Engineer: The target is a bacterial HTH HARE-type domain-containing protein: MTLHEAIIKLLKEKGTPMTTTEIANALNENKWYLKKDKSEITPFQIHGRTKNYDKLFRRLGNTVYLVTD

The starting antibody Fv, numbered sequentially along each chain, is: VH: EVQLVQSGAEVKKPGSSVKVSCKASGGTFSSSRFSWVRQAPGQGLEWMGVINLKWGYTNYAQKFQGRVTITADESTSTAYMELSSLRSEDTAVYYCARYLFYIPGEGVYYWGQGTLVTVSS VL: NFMLTQPHSVSESPGKTVTISCTRSSGGIGPLFLQWYQQRPGSAPTTVIYEGSKRPSGVPDRFSGSIDSSSNSASLTISGLKTEDEADYYCQSLDVNNNRLVFGGGTKLTVL

Analyst: Every structure and binding effect here is computed, not measured.

Engineer: How does the heavy-chain swap H:Trp55Glu bind compared with the start?

Analyst: H:Trp55, in CDR-H2, rests against the target's Leu10, Glu13, Lys14 and Met18 (target residues carry no prefix). Predicted binding is weaker. No reliable pose emerges; glutamate probably sacrifices nonpolar contact and repels Glu13.

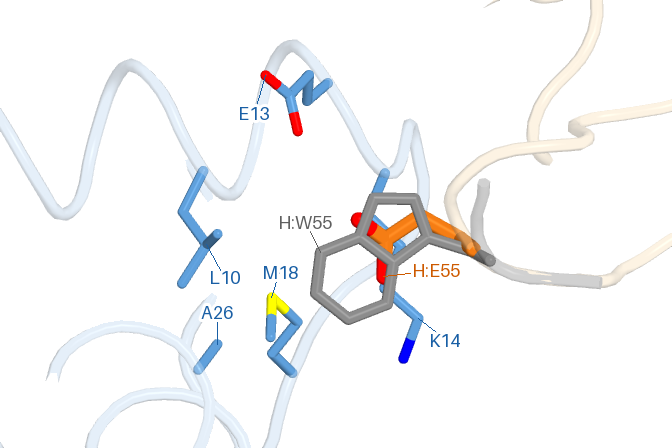
H:Trp55Glu is overlaid on the earlier pose, old side chain gray and new orange, with target Leu10, Glu13, Lys14 and Met18 blue. The close-ups each come from a single predicted structure, whose polar contacts are dashed; a bond that most other predictions lack is treated as absent in the text.

Engineer: Would I regret ordering H:Trp55Met + H:Tyr57Ser?

Analyst: Besides that tryptophan, this replaces H:Tyr57, which touches Lys14 and Thr16 and hydrogen-bonds to Lys14's backbone. You probably would; predicted binding worsens. The pose is uncertain, and losing either ring could be responsible.

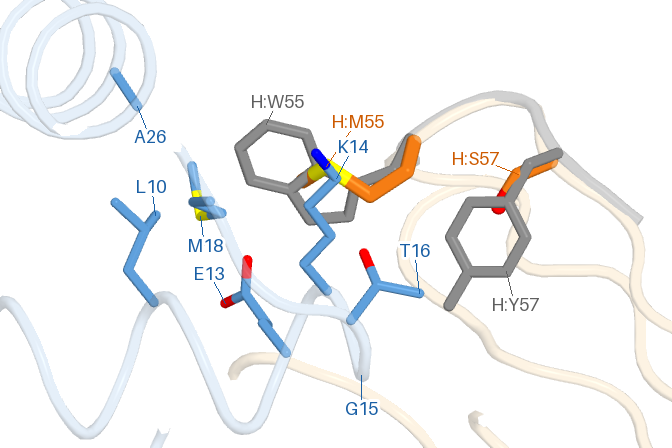
H:Trp55Met + H:Tyr57Ser is overlaid on the earlier pose near target Lys14, Thr16 and Met18.

Engineer: Is H:Trp55Val + L:Val96Gln stronger or weaker?

Analyst: The tryptophan goes along with the light chain's L:Val96, which meets Gly15 and Leu66 from CDR-L3. Much weaker, in the prediction, with no dependable pose. Both swaps plausibly remove hydrophobic contact, but their effects can't be separated.

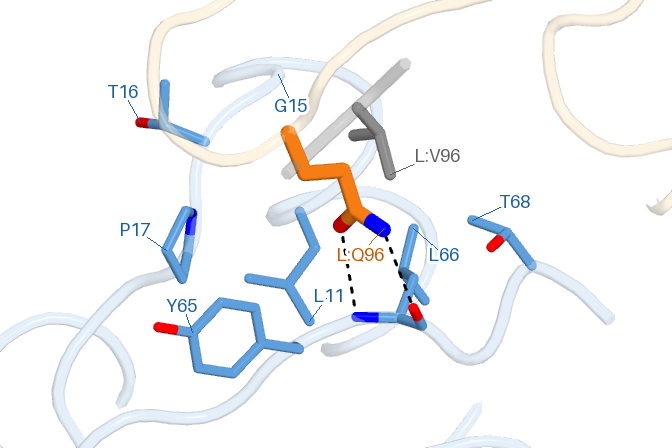
L:Val96Gln is shown near target Gly15 and Leu66.

Engineer: How does H:Tyr99Trp + H:Gly105Pro compare?

Analyst: In CDR-H3, H:Tyr99 grazes Lys12 and H:Gly105 has no lasting target contact. The mutant is predicted to bind more tightly and becomes the current lead. Neither new residue steadily touches the target, so their contacts don't explain it. One or both might stabilize the loop.

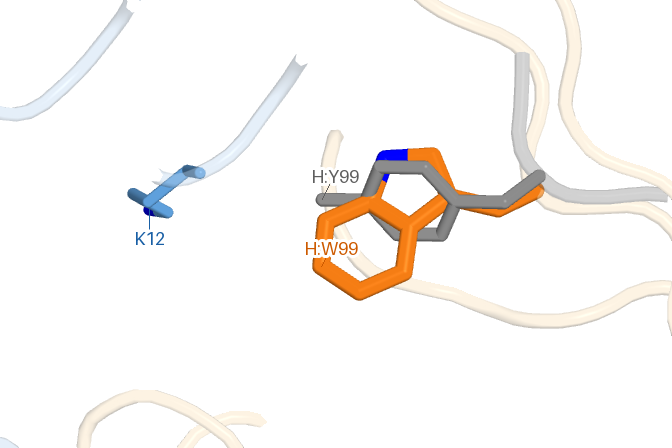
H:Tyr99Trp is shown near target Lys12.

Engineer: Would I regret adding H:Arg33Trp?

Analyst: H:Arg33, in CDR-H1, hydrogen-bonds to the backbone of Lys12 and Glu13. Very likely; predicted binding gets far worse, with no trustworthy pose. Arginine suits the exposed carbonyls at a helix end, and a bulky indole probably can't reach them in the same way.

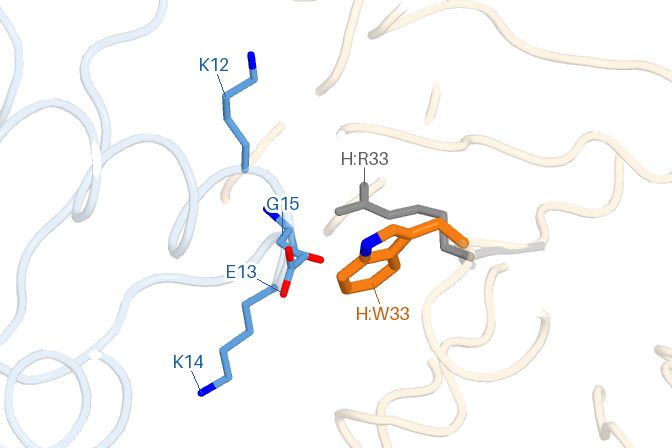
H:Arg33Trp is overlaid on the earlier pose near target Lys12 and Glu13.

Engineer: Is H:Tyr102Lys + L:Asn99Leu stronger or weaker than the current lead?

Analyst: H:Tyr102 lies against the target's Lys9, Glu13 and Trp32, hydrogen-bonding to Glu13, while L:Asn99 shares a backbone hydrogen bond with Gly15. Weaker, as modelled. The lysine finds no steady partner and the leucine touches Thr16 instead, so either loss could matter.

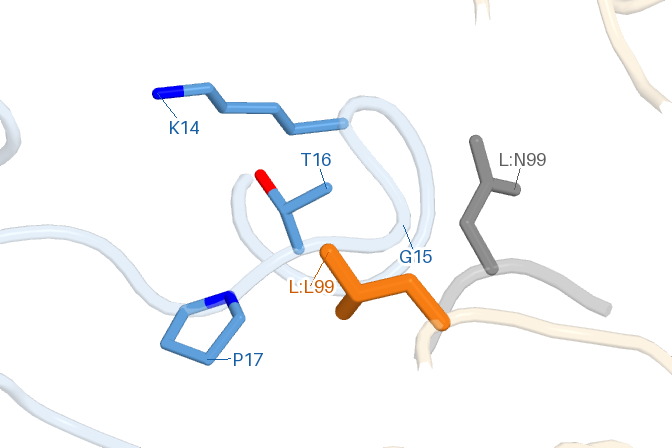
L:Asn99Leu is shown near target Gly15 and Thr16.

Engineer: Describe how H:Glu106Ser binds.

Analyst: H:Glu106, in CDR-H3, forms a salt bridge with Lys9. The mutant is expected to bind more weakly. Serine makes no lasting contact, and H:Tyr102 stops packing against Glu13, suggesting the charge pair also positions the loop.

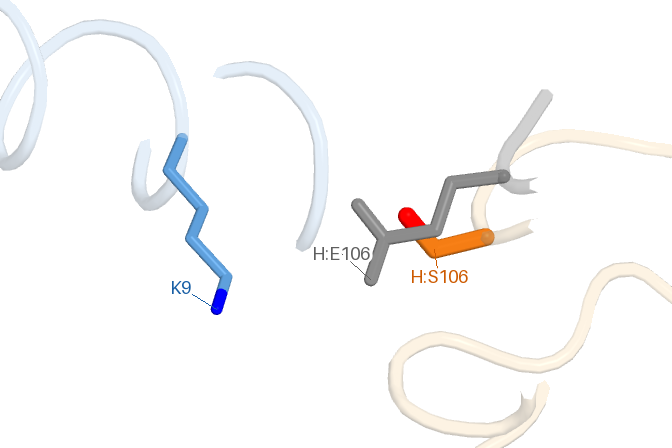
H:Glu106Ser is shown near target Lys9.

Engineer: Is H:Phe101Tyr an order I'd regret?

Analyst: H:Phe101, in the same loop, leans on Glu13. Probably; computed binding worsens. Tyrosine contacts Lys9 and Lys12 instead, while H:Arg33's bond to Glu13 and H:Glu106's salt bridge disappear. Accommodating the hydroxyl may disturb those neighbours.

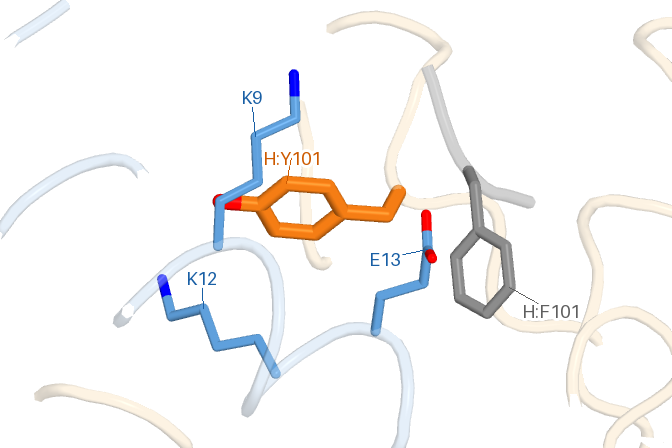
H:Phe101Tyr is shown near target Lys9, Lys12 and Glu13.

Engineer: Stronger or weaker with L:Asn99Gln?

Analyst: L:Asn99, in CDR-L3, sits against Gly15, bonded backbone to backbone. Weaker, by prediction. Glutamine touches Gly15 and Thr16 but loses the hydrogen bond, perhaps because its extra length shifts the backbone.

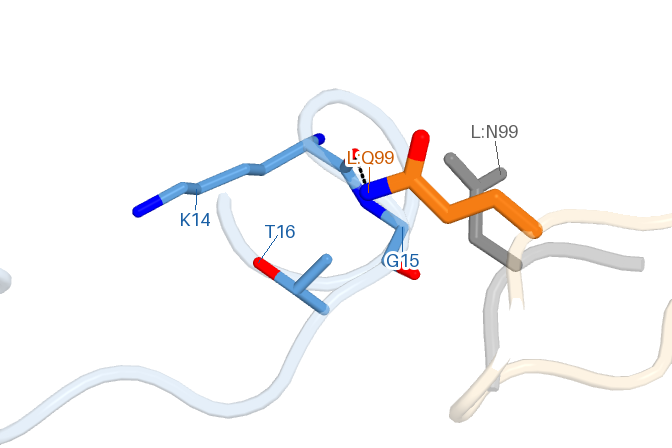
L:Asn99Gln is shown near target Gly15 and Thr16.

Engineer: How does L:Val96Phe compare with the current lead?

Analyst: L:Val96 now touches Lys12, Gly15 and Leu66 and shares a backbone hydrogen bond with Thr16. Predicted binding is tighter, so the swap carries forward. Phenylalanine spans Leu11, Gly15, Thr16, Pro17, Tyr65 and Leu66, while L:Leu32 gains Leu66 and H:Trp55 gains Ala26. Covering this largely nonpolar patch apparently outweighs losing hydrogen bonds to the target backbone here and at L:Asn97 and L:Asn99.

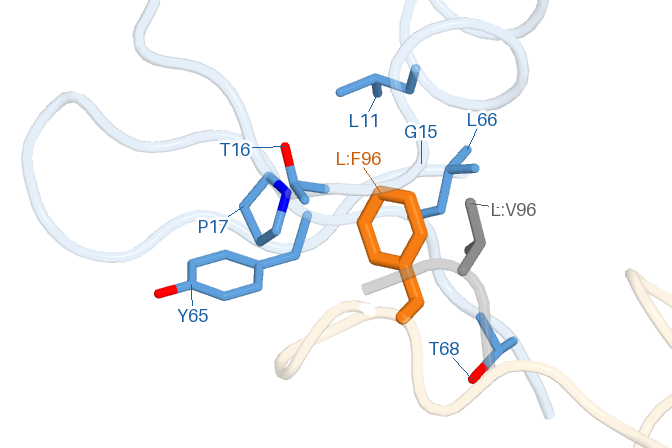
L:Val96Phe is shown near target Leu11, Pro17, Tyr65 and Leu66.

Engineer: Would I regret L:Phe33Trp?

Analyst: L:Phe33, in CDR-L1, presses against Lys12 and Leu66. Probably; modelled binding declines. Tryptophan keeps Lys12 but loses Leu66, suggesting the larger ring fits this spot poorly.

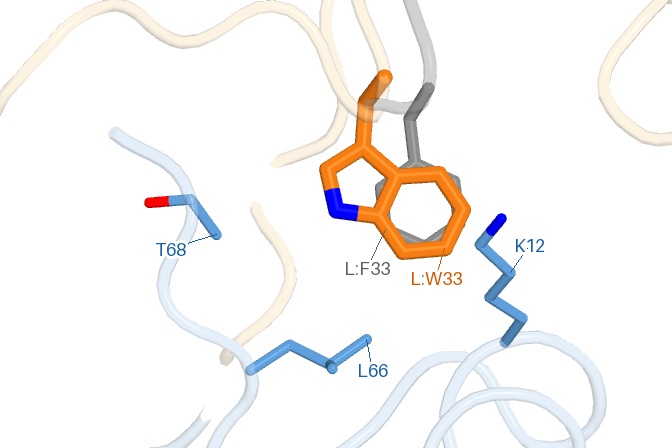
L:Phe33Trp is shown near target Lys12 and Leu66.

Engineer: Is H:Lys54Glu + L:Gly28Asp stronger or weaker?

Analyst: H:Lys54 forms a salt bridge with Glu13, and L:Gly28 only brushes Thr68 and Asp69. Far weaker, in the prediction, with no reliable pose. Each swap puts an acid near a target acid, so repulsion at either site could contribute.

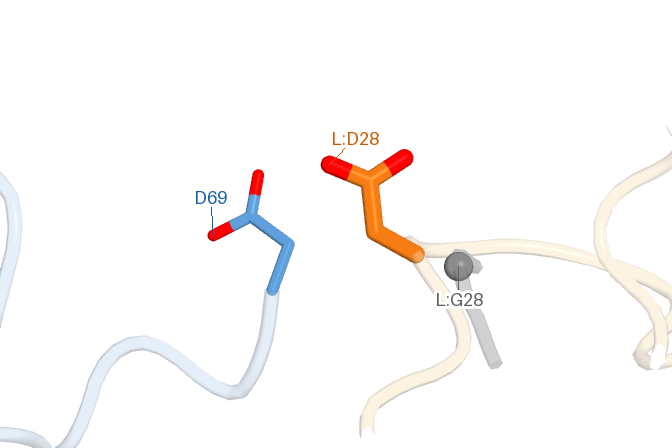
L:Gly28Asp is shown near target Asp69.

Engineer: Describe how H:Phe101Met binds.

Analyst: H:Phe101 still rests on Glu13. Predicted binding is about the same, and the current lead stays. Methionine reaches Lys9, Lys12 and Glu13, and H:Trp99 picks up Lys12. A flexible nonpolar chain seems able to replace the ring.

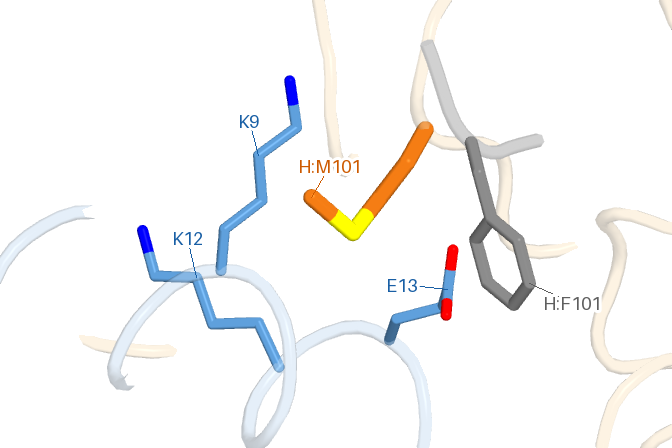
H:Phe101Met is shown near target Lys9, Lys12 and Glu13.

Engineer: Would I regret ordering L:Phe96Leu?

Analyst: L:Phe96 covers the patch around Leu11, Pro17 and Tyr65. Probably; expected binding gets worse. Leucine touches only Gly15, Leu66 and Thr68, so hydrophobicity without the ring's breadth appears insufficient.

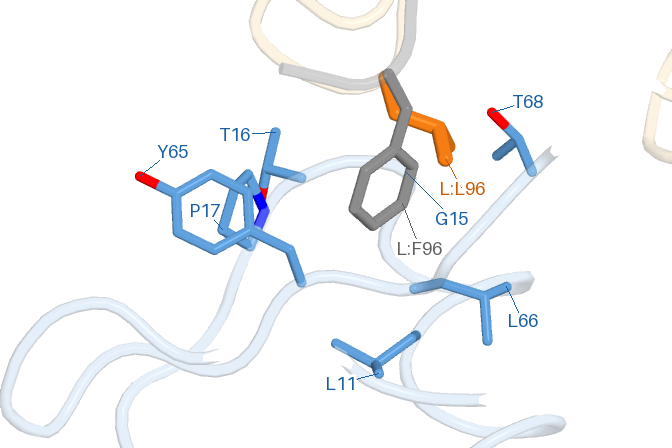
L:Phe96Leu is shown near target Gly15, Leu66 and Thr68.

Engineer: Stronger or weaker with L:Phe33Tyr + L:Asn99Thr?

Analyst: L:Phe33 meets Lys12 and Leu66, and L:Asn99 now touches Thr16. Much weaker, as computed. Those contacts persist, and tyrosine adds hydrogen bonds to the backbone of Leu11 and Lys12, so the contacts don't explain the drop. Burying a hydroxyl may be costly, but neither swap is tested alone.

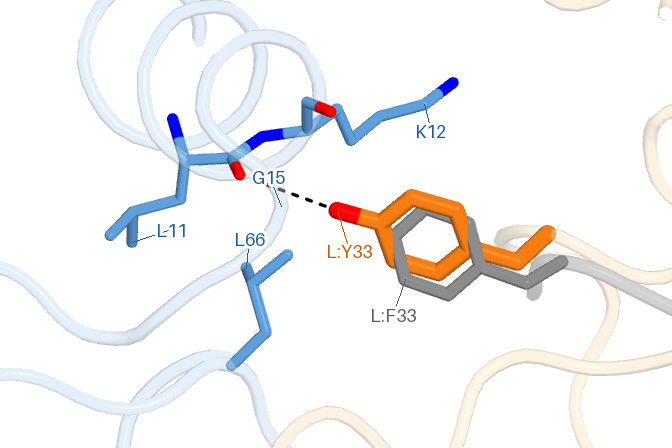
L:Phe33Tyr is shown near target Leu11, Lys12 and Leu66.

Engineer: How does H:Trp55Arg compare?

Analyst: H:Trp55 now contacts Leu10, Lys14, Met18 and Ala26 and hydrogen-bonds to Glu13. Predicted binding is far weaker, and the pose is unresolved. Arginine can donate hydrogen bonds, but probably can't replace the indole's broad nonpolar face.

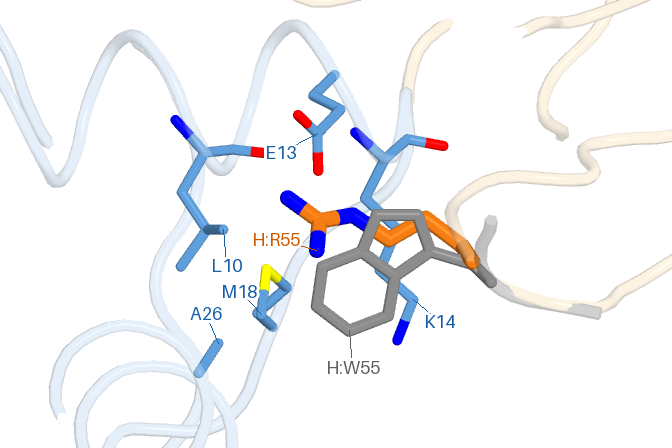
H:Trp55Arg is overlaid on the earlier pose near target Leu10, Glu13, Lys14 and Met18.

Engineer: Would I regret H:Tyr102Leu + L:Phe96Val?

Analyst: H:Tyr102 engages the target's Lys9, Glu13 and Trp32, and L:Phe96 covers the Pro17 patch. Probably; predicted binding falls. Leucine only skims the tyrosine's partners, and valine keeps just Leu66. The earlier comparison at L:96 suggests valine contributes; leucine's share is unknown.

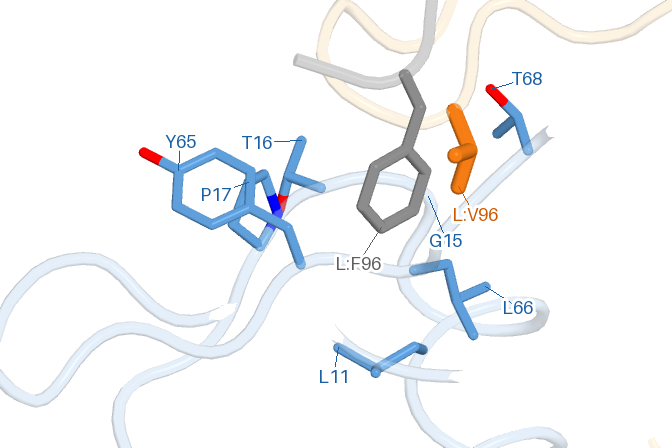
L:Phe96Val is shown near target Pro17, Tyr65 and Leu66.

Engineer: Is L:Leu32Trp stronger or weaker?

Analyst: L:Leu32, in CDR-L1, touches Lys12 and Leu66. Stronger, by prediction, making this the current lead. Tryptophan contacts Ile8, Lys12 and Asp69, and its backbone hydrogen-bonds to Asp69's. Its larger surface may bridge the helix and the target chain's end.

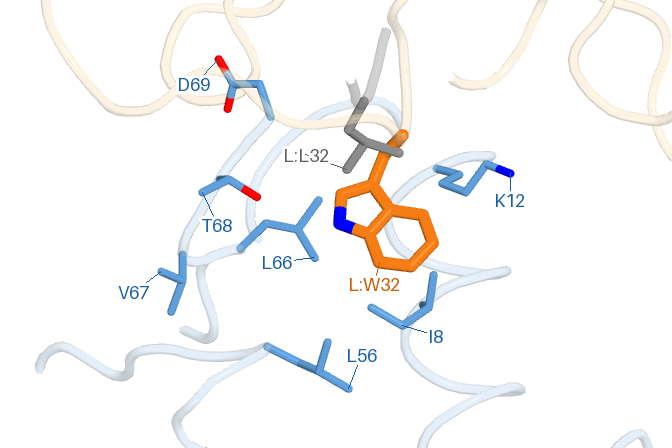
L:Leu32Trp is shown near target Ile8, Lys12 and Asp69.

Engineer: Which design is best overall?

Analyst: H:Tyr99Trp + H:Gly105Pro + L:Leu32Trp + L:Val96Phe, which has a confidently modelled interface and far better predicted binding than the start: VH: EVQLVQSGAEVKKPGSSVKVSCKASGGTFSSSRFSWVRQAPGQGLEWMGVINLKWGYTNYAQKFQGRVTITADESTSTAYMELSSLRSEDTAVYYCARWLFYIPPEGVYYWGQGTLVTVSS VL: NFMLTQPHSVSESPGKTVTISCTRSSGGIGPWFLQWYQQRPGSAPTTVIYEGSKRPSGVPDRFSGSIDSSSNSASLTISGLKTEDEADYYCQSLDFNNNRLVFGGGTKLTVL

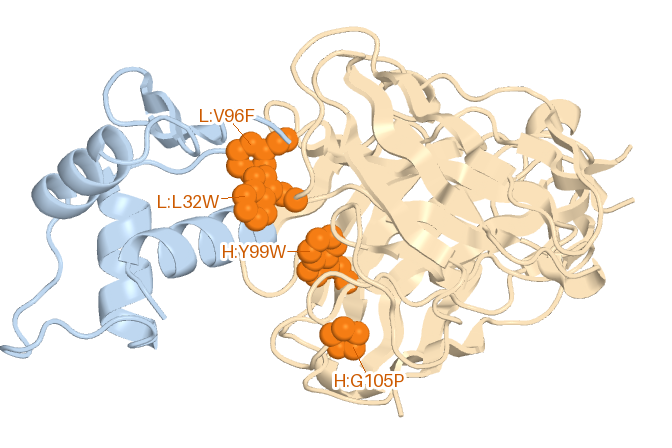
The final complex shows the target in pale blue and the binder in pale orange, with side chains changed from the start as orange spheres.

Engineer: What does this target want from a binder?

Analyst: The predictions favor aromatic coverage around the helix ending at Lys14, the following loop and the strand at Leu66. That means tryptophan at H:55 and L:32, and phenylalanine at L:96 and L:33. H:101 accepts phenylalanine or methionine. H:Trp99 and H:Pro105 are favored as a pair, perhaps indirectly.

They also favor polar partners for that helix: H:Arg33 and H:Asn52 for its backbone, H:Glu106 for Lys9, L:Glu51 for Lys12, and H:Lys54 and H:Tyr102 for Glu13. Of these, only H:Arg33 and H:Glu106 are backed by single swaps.

They disfavor smaller or charged residues at H:55, smaller aliphatic ones at L:96, tyrosine at H:101, glutamine at L:99, extra bulk at L:33 and, less certainly, acids facing Glu13 or Asp69.